# Designing a minibinder against an HNH nuclease domain-containing protein

The target is an HNH nuclease domain-containing protein from Eubacteriales.

Target sequence: MCFPSDICNYTEAGRTKIHSLQKAIDPWTLQQLMQNPIRGKSAELNDNRISLYVAQRGKCAITGDALELGDMNVHHIIPTHLQGDDRYANLVLLTSDAHKLVHAIQEETVQKYLLKLQNCTIHFQRLNKMRKHAGLSEISTNR

Starting binder sequence: QEYESEEEKVEDIRASMEILYNQLSYFPAEQLERFIRPLLDYARDNPDLSPESLKKIEKTYDTYVERLRRRQ

Predicted structure:
């Protein structure tokens, strides 16, 4: 569930929507991300993780599920083995299940995670873009 | 993110900068600037944004960065 882009900067309705978006961001989770950088990852990736968490309103880019500390993966759109960098534009935050669906090779694995995520409104355009960069086939948006 | 209009894209980016500023205003200014700057850079590299839209984002960035620097 992405928040709509109907924020209005200086009206009463706009201020109310900004406050609602701020409530969707869990301040404790954001603080934990800032205080606990991922070991072995670049400073750039760790900084961009903070920016992405806010930009994604604390939600997975594919499923809309809340990103929890134990269930948050920094995914490279262009993979590191294909020389993908740690810039903000090349990173996205996903839940573990969404991340597994992005990388699923076997049709059985794809169907397993589609079933597991059946109660989510999956953003198939984003999913298939990431799969294409990983060299994988598109997953059908039908049926 | 998929947006219905360019103006919606602009407002979403500006809101993200404001949320970062509000949630992290107690952090050192240089650190908070590092969190906000990638949103500006993303907007600068976005071919779908007109120069006028980019100026709105740049003004928002400058406003928050100036506020951060003044509190030092």
């Amino acid at each position: 569930m992405c928040f709509p882009s109907d924020i209005c900067n200086y009206t009463e309705a706009g201020r109310t929507k900004i406050h609602s978006l701020q409530k969707a961001i869990d301040p404790w989770t954001l603080q934990q991300l800032m205080q606990n950088p991922i070991r072995g990852k670049s400073a750039e990736l760790n900084d961009n993780r903070i920016s992405l968490y806010v930009a994604q309103r604390g939600k997975c880019a594919i499923t809309g599920d809340a990103l929890e500390l134990g269930d948050m993966n920094v995914h490279h759109i262009i993979p590191t083995h294909l020389q993908g960098d740690d810039r903000y534009a090349n990173l996205v935050l996903l839940t573990s299940d969404a991340h597994k669906l992005v990388h699923a090779i076997q049709e059985e694995t794809v169907q397993k995670y589609l079933l597991k995520l059946q109660n989510c409104t999956i953003h198939f355009q984003r999913l298939n873009k990431m799969r294409k960069h990983a060299g994988l086939s598109e997953i059908s948006t039908n049926r | 993110q998929e947006y219905e209009s360019e103006e919606e894209k602009v407002e979403d980016i500006r809101a993200s900068m404001e949320i970062l500023y509000n949630q992290l205003s107690y952090f050192p200014a240089e650190q908070l600037e590092r969190f906000i700057r990638p949103l500006l850079d993303y907007a600068r590299d976005n071919p779908d944004l007109s120069p006028e839209s980019l100026k709105k984002i740049e003004k928002t960035y400058d406003t928050y960065v100036e506020r951060l620097r003044r509190r030092q």

Every structure and binding outcome here is a computed prediction, not a measurement.

## The first two helices and the leading loop

Do the binder changes Glu11Gln, Leu20Tyr and Phe35Ser reduce binding to the target?

Result: Yes, predicted binding falls sharply. In the starting design, Leu20 of helix 1 rests on target Val54, while Phe35 of helix 2 lies against target Met34, Asp47 and Ile50 and makes a backbone hydrogen bond with target Ser51. Glu11 only grazes the target. The new design has no reliable pose. Tyrosine might crowd position 20, but no single change can be blamed.

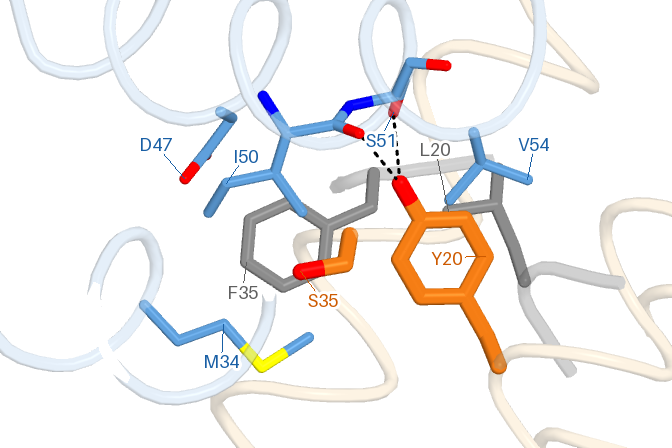
Phe35Ser and Leu20Tyr near target Met34, Asp47, Ile50, Ser51 and Val54, with old side chains gray, new ones orange and target residues blue. Only one of the repeated predictions is pictured each time, with dashes for its possible hydrogen bonds; some don't hold up in repeat predictions, and the text doesn't count them.

Would Glu8Arg and Arg14Tyr be likely to compromise the binder's hold?

Result: Yes, the predicted hold is far weaker. Neither helix 1 position had a steady contact before. The pose shifts, Tyr14 meets target Ile7 and Ile18, and binder Asp45 forms a salt bridge with target Arg87. However, Arg8 puts a positive charge near target Lys17, and repulsion may offset those gains.

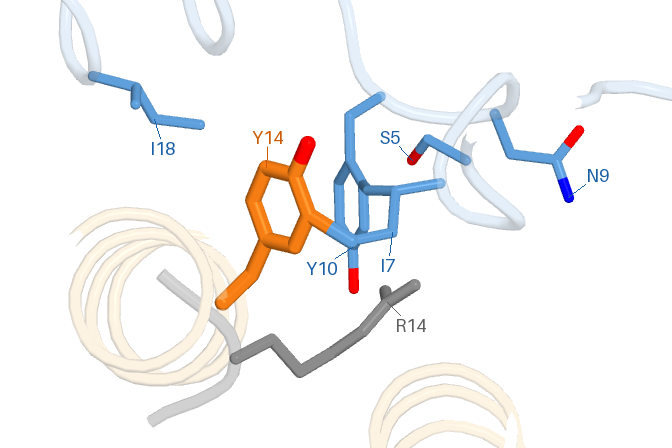
Arg14Tyr near target Ile7, Tyr10 and Ile18.

Does the binder bind better with Tyr3Phe and Phe35Tyr?

Result: No, it is predicted to bind much worse. Tyr3, in the leading loop, has no stable contact to lose, whereas Phe35 sits in the interface. Each change only removes or adds a hydroxyl, yet no convincing pose emerges, and the contacts do not explain why. The starting design remains the incumbent, the best so far.

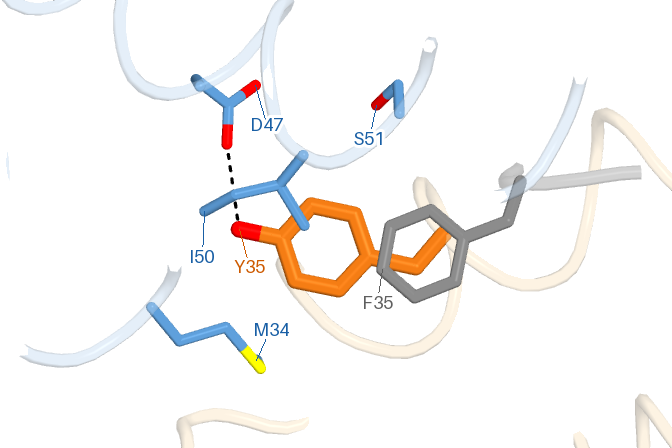
Phe35Tyr beside target Met34, Asp47, Ile50 and Ser51.

## The surfaces around target Leu30 and Tyr88

With Gln23Tyr and Tyr26Gly, is binding tightened or loosened?

Result: Tightened, according to the prediction. Gln23, on helix 1, touched target Leu30. Tyr23 keeps that contact, extends to target Ile25 and Gln22, and hydrogen bonds to the latter's backbone. In the following loop, Tyr26 only brushed target Gln31, and glycine makes no lasting contact. Better coverage of a hydrophobic patch is a plausible cause, though the glycine may contribute. Both changes enter the incumbent.

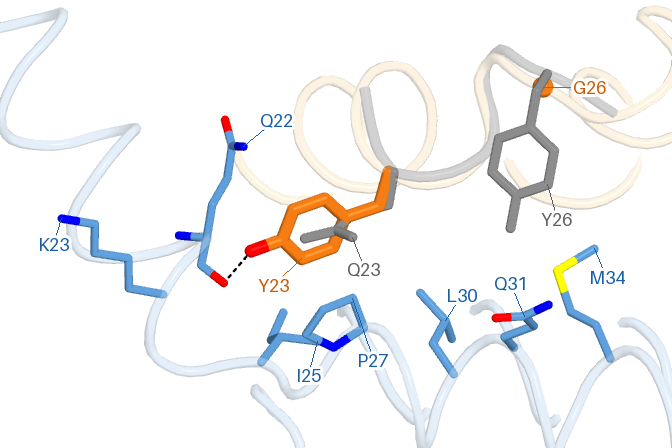
Gln23Tyr and Tyr26Gly near target Gln22, Ile25, Leu30 and Gln31.

How does Leu39Tyr fare against the incumbent?

Result: It fares better in the prediction. Leu39, on helix 2, leaned on target Tyr88. Tyrosine does too, but also reaches target Ser51 and hydrogen bonds to its backbone. The gain belongs to this lone change, and comes even though binder Tyr23 loses touch with target Gln22. A ring tipped with a hydroxyl seems to suit a site offering both an aromatic neighbour and a polar backbone. Tyr39 is carried forward.

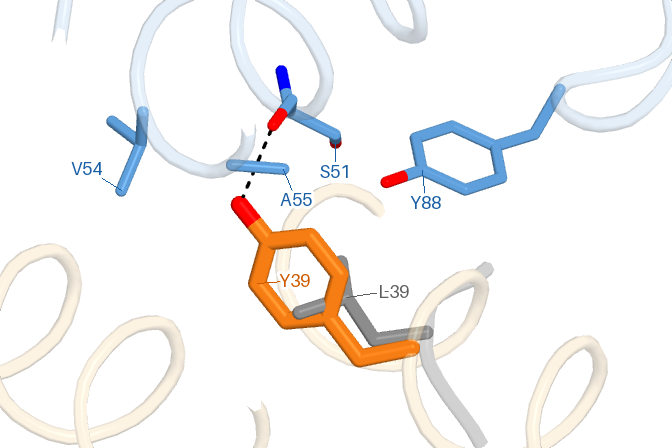
Leu39Tyr among target Ser51, Val54, Ala55 and Tyr88.

## The ends of the binder chain

Does Leu68Val reduce binding?

Result: No, predicted binding holds. Neither side chain engages the target from this position on helix 3. Elsewhere, binder Glu18 meets target Ile18, binder Ile19 and Asn22 meet target Gln22, and binder Leu24 leaves target Leu30. These distant adjustments bring no net benefit, and the incumbent stays.

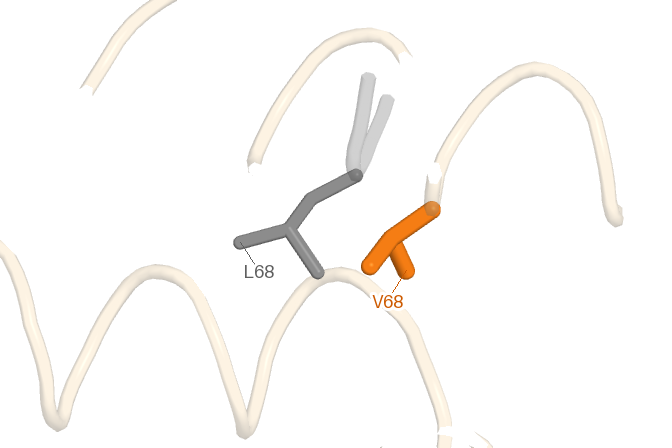
Leu68Val, with no target residue near enough to draw.

Would Glu2Phe be likely to compromise the hold?

Result: Unlikely; the predicted hold stays about the same. Glu2 only skims target His123 and Arg126, and phenylalanine finds no steady partner, so little is lost. The same extra contacts from binder Glu18, Ile19 and Asn22 appear, suggesting that they come and go easily. The change is not kept.

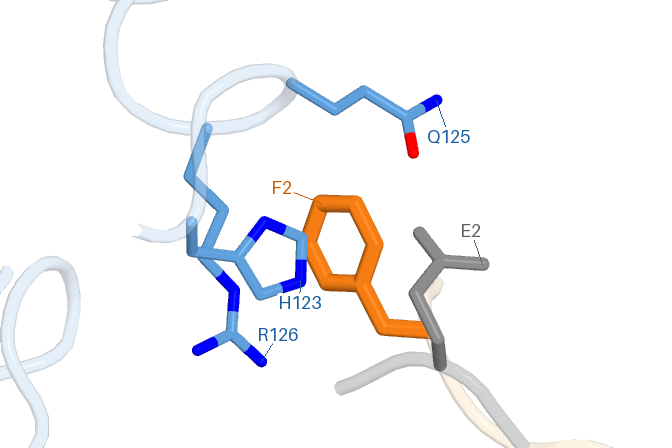
Glu2Phe near target His123, Gln125 and Arg126.

Does the binder bind better with Gln1Phe, Glu2Ile and Asp12Pro?

Result: No, it is predicted to bind about as well. In a shifted pose, the faint contacts of the first two residues give way to Phe1 against target Arg126 and Ile2 against target Gln56. On helix 1, the uncharged Pro12 loses aspartate's salt bridge to target Arg57 but keeps the backbone hydrogen bond. Gains and losses may cancel, and the incumbent stands.

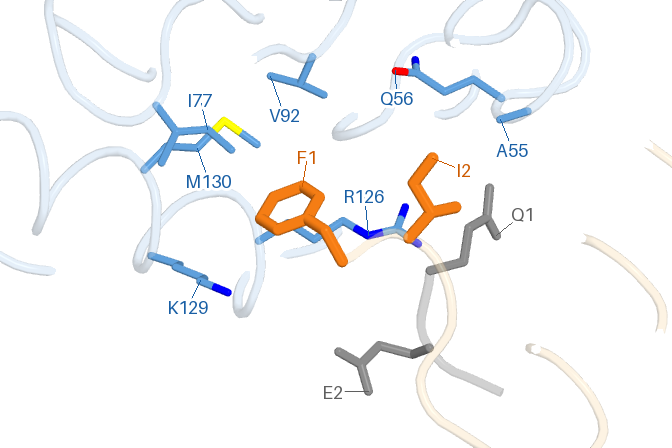
Gln1Phe and Glu2Ile near target Gln56 and Arg126, with the old binder laid onto the new pose.

## The helix faces around target Ser51 and Val54

With Ser16Tyr, Gln31Tyr and Tyr39Met, is binding tightened or loosened?

Result: Greatly loosened, by the look of the prediction. In the incumbent, Ser16 of helix 1 hydrogen bonds to target Arg57, and Gln31 of helix 2 scarcely reaches target Met34. The new design cannot be placed with confidence. Methionine cannot reproduce the hydroxyl of Tyr39, and a ring may be too bulky at position 16, but these effects are not separated.

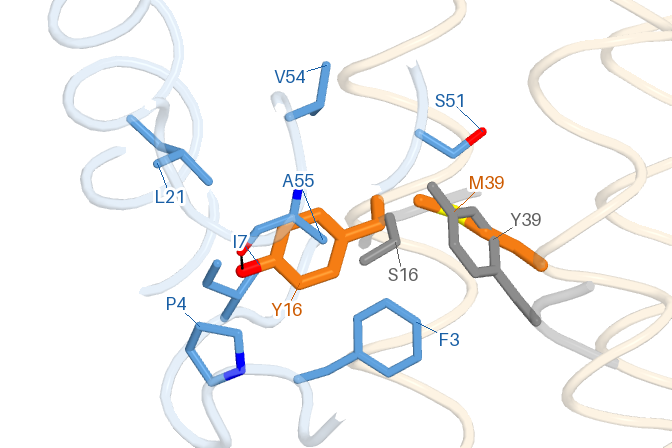
Ser16Tyr and Tyr39Met near target Leu21, Ser51, Val54 and Ala55.

How does a design with Ile19Glu, Leu20Met and Tyr42Val compare with the incumbent?

Result: It is predicted to fare far worse. Ile19, on helix 1, nestles among target Leu21, Ile25, Val54 and Arg57, with Leu20 also on target Val54. Tyr42, on helix 2, covers target Tyr88 and Ala89. No dependable pose remains. Burying a charge at a largely hydrophobic site could be costly, as could shrinking Tyr42, though neither is tested alone.

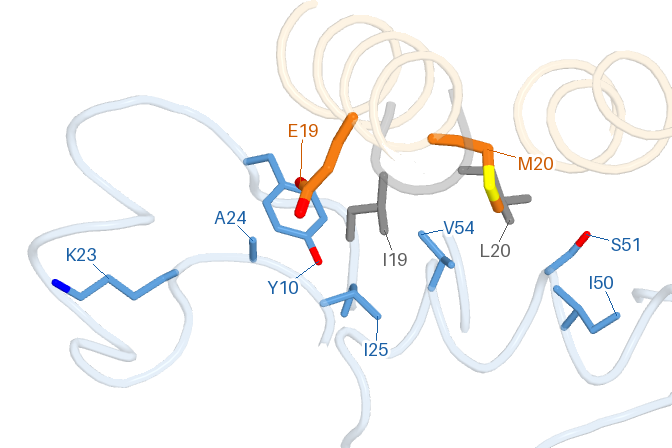
Ile19Glu and Leu20Met near target Ile25, Ile50, Ser51 and Val54.

Do Glu2Asp, Tyr23Leu and Phe35Tyr reduce binding?

Result: No, they increase predicted binding. Asp2 forms a salt bridge with target Arg126, which the longer glutamate hardly touched. Leu23 keeps target Ile25 and Leu30 and trades target Pro27 for Gln22, so this patch apparently needs no aromatic ring. Tyr35 retains phenylalanine's contacts, and the extra contacts from binder Glu18, Ile19 and Asn22 return.

The salt bridge is an attractive explanation, but it is not isolated. Phe35Tyr also appeared in a much poorer design, so its partners or background evidently matter. All three changes are carried forward.

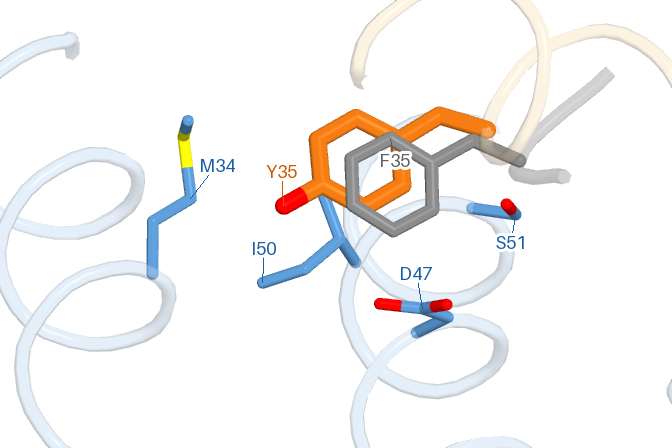
Phe35Tyr against target Met34, Asp47, Ile50 and Ser51.

## Other positions along the three helices

Would Arg14Glu and Ile36Leu be likely to compromise the hold?

Result: Unlikely; the computed hold is about the same. One reverses a charge on helix 1 and the other reshapes a hydrophobic side chain on helix 2. Neither position has a steady target contact before or after, which probably explains the indifference. Neither change is kept.

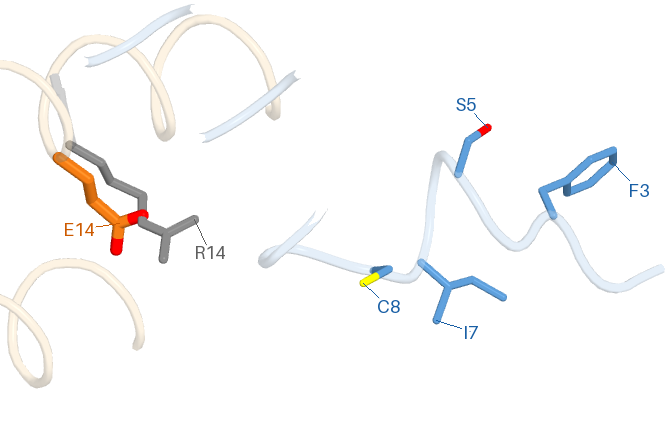
Arg14Glu near target Phe3, Ser5, Ile7 and Cys8.

Does the binder bind better with Glu7Arg and Arg67Tyr?

Result: No, predicted binding is about level. These positions, on helices 1 and 3, stay out of regular contact with the target, so their altered charges seem to matter little. The incumbent remains.

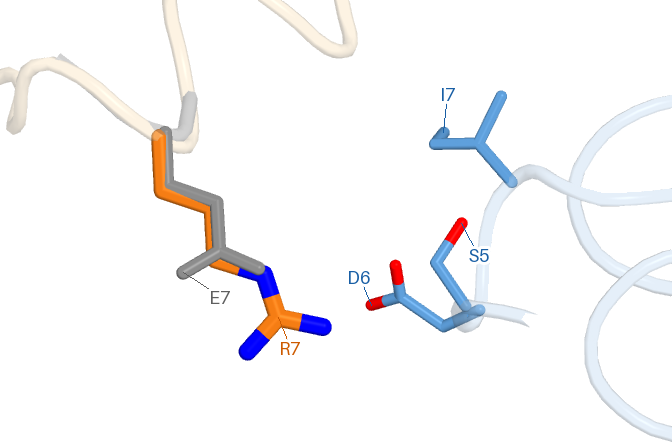
Glu7Arg near target Ser5, Asp6 and Ile7.

## The surfaces around target Arg57 and Asp47

With Ser16Gln and Leu20Ile, is binding tightened or loosened?

Result: Seemingly neither, in the prediction. Gln16 exchanges serine's hydrogen bond to target Arg57 for packing against target Val54 and Ala55, while Ile20 stays on target Val54. As the pose shifts, binder Asp12 loses its backbone bond to target Arg57, and binder Ile19 loses that partner too. Among the gains, binder Glu4 pairs with target Lys17. The exchange looks even, and the incumbent stays.

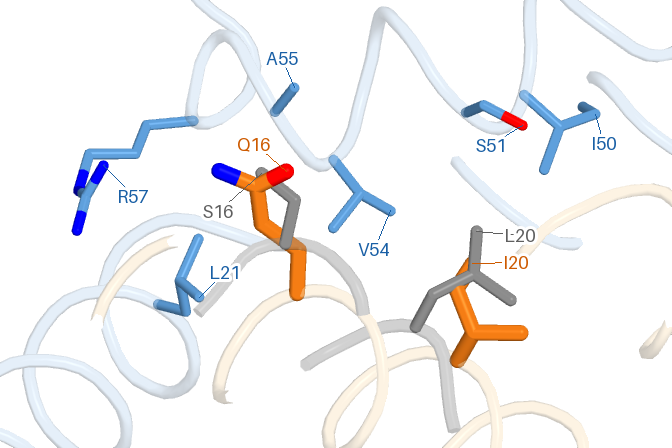
Ser16Gln and Leu20Ile near target Val54, Ala55 and Arg57.

How does a design with Glu11Trp and Tyr35Ser fare against the incumbent?

Result: It is predicted to fare about equally. Where Glu11 had no firm contact, tryptophan spreads over target Ile7, Cys8, Lys17, Ile18 and Leu21. Ser35 loses target Met34, keeps target Ile50 and Ser51, and hydrogen bonds to the backbone of target Asp47. Binder Gln31 now engages target Met34. A ring at position 35 is thus dispensable here, perhaps because these new contacts compensate. Neither change is adopted.

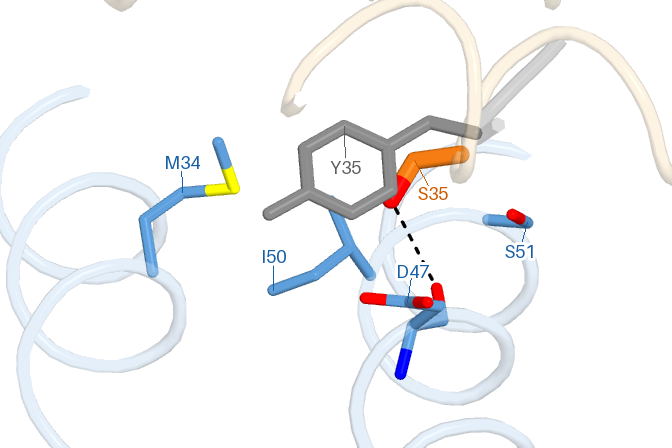
Tyr35Ser beside target Met34, Asp47, Ile50 and Ser51.

Do Ser16Thr and Asn22Lys reduce binding?

Result: No, modelled binding holds. Threonine preserves the hydrogen bond to target Arg57, and its extra methyl group plausibly accounts for new packing on target Val54 and Ala55. Further along helix 1, Lys22 touches target Gln22 but lacks asparagine's hydrogen bond. The effects may be small or may cancel, and the incumbent is unchanged.

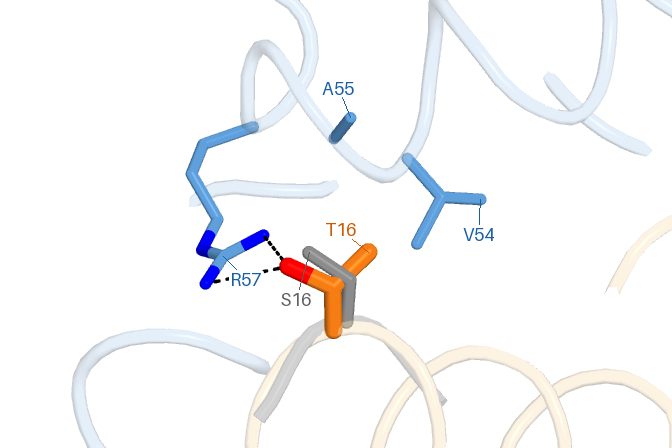
Ser16Thr near target Val54, Ala55 and Arg57.

Would Asp2Leu, Ala15Ser and Pro38Glu be likely to compromise the hold?

Result: Yes, severely, according to the prediction. Leucine cannot form the salt bridge to target Arg126. Ala15, on helix 1, lightly touches target Ile18, Leu21 and Arg57, and Pro38, on helix 2, sits against target Tyr88. The new design yields no trustworthy pose. Earlier designs tolerated hydrophobic residues at position 2, so the added polarity at 15 or 38 may matter more.

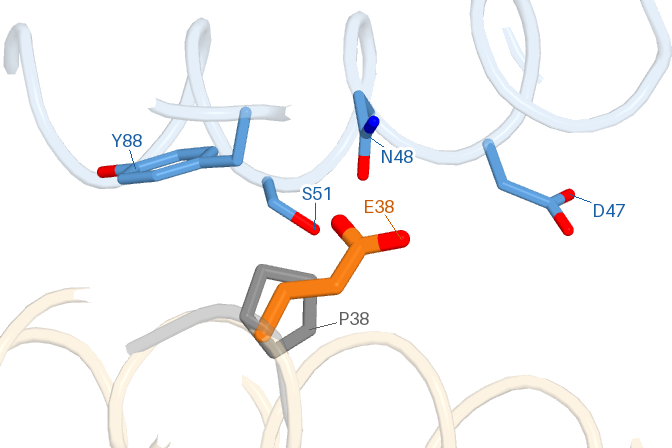
Pro38Glu near target Asp47, Asn48, Ser51 and Tyr88, with the variant laid onto the incumbent's pose.

## What this target wants

The best design carries Glu2Asp, Gln23Leu, Tyr26Gly, Phe35Tyr and Leu39Tyr. It is predicted to bind far better than the starting design, with a confidently modelled interface.

Final binder sequence: QDYESEEEKVEDIRASMEILYNLLSGFPAEQLERYIRPYLDYARDNPDLSPESLKKIEKTYDTYVERLRRRQ

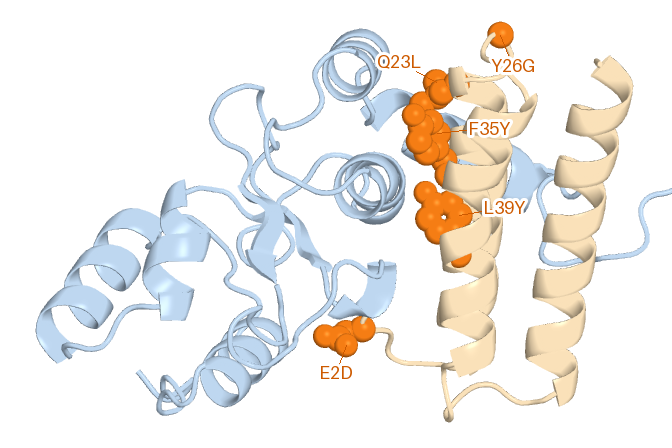
The final complex, with the target pale blue, the binder pale orange and side chains that differ from the start as orange spheres.

The predictions favor a hydrophobic face formed by binder Ile19, Leu20, Leu23, Leu24 and Phe27, covering target Leu21, Ile25, Leu30, Met34 and Val54. Position 23 accepts leucine or tyrosine, and position 20 leucine or isoleucine.

On helix 2, the clearest preference is tyrosine at 39, which bonds to the backbone of target Ser51 and joins binder Pro38 and Tyr42 around target Tyr88. Position 35 covers target Ile50, with phenylalanine, tyrosine and serine each workable in some contexts.

Around this core, the favored design pairs binder Asp2 with target Arg126, binder Asp12 with target Arg57, and binder Arg34 with target Asp47, though not every pair appears essential. Binder position 16 takes serine, threonine or glutamine.

The predictions caution against positive charge near target Lys17, acidic residues at binder positions 19 and 38, tyrosine at 16 or 20, and removing the rings at 39 or 42. Each warning comes from a design with several changes, so each remains tentative.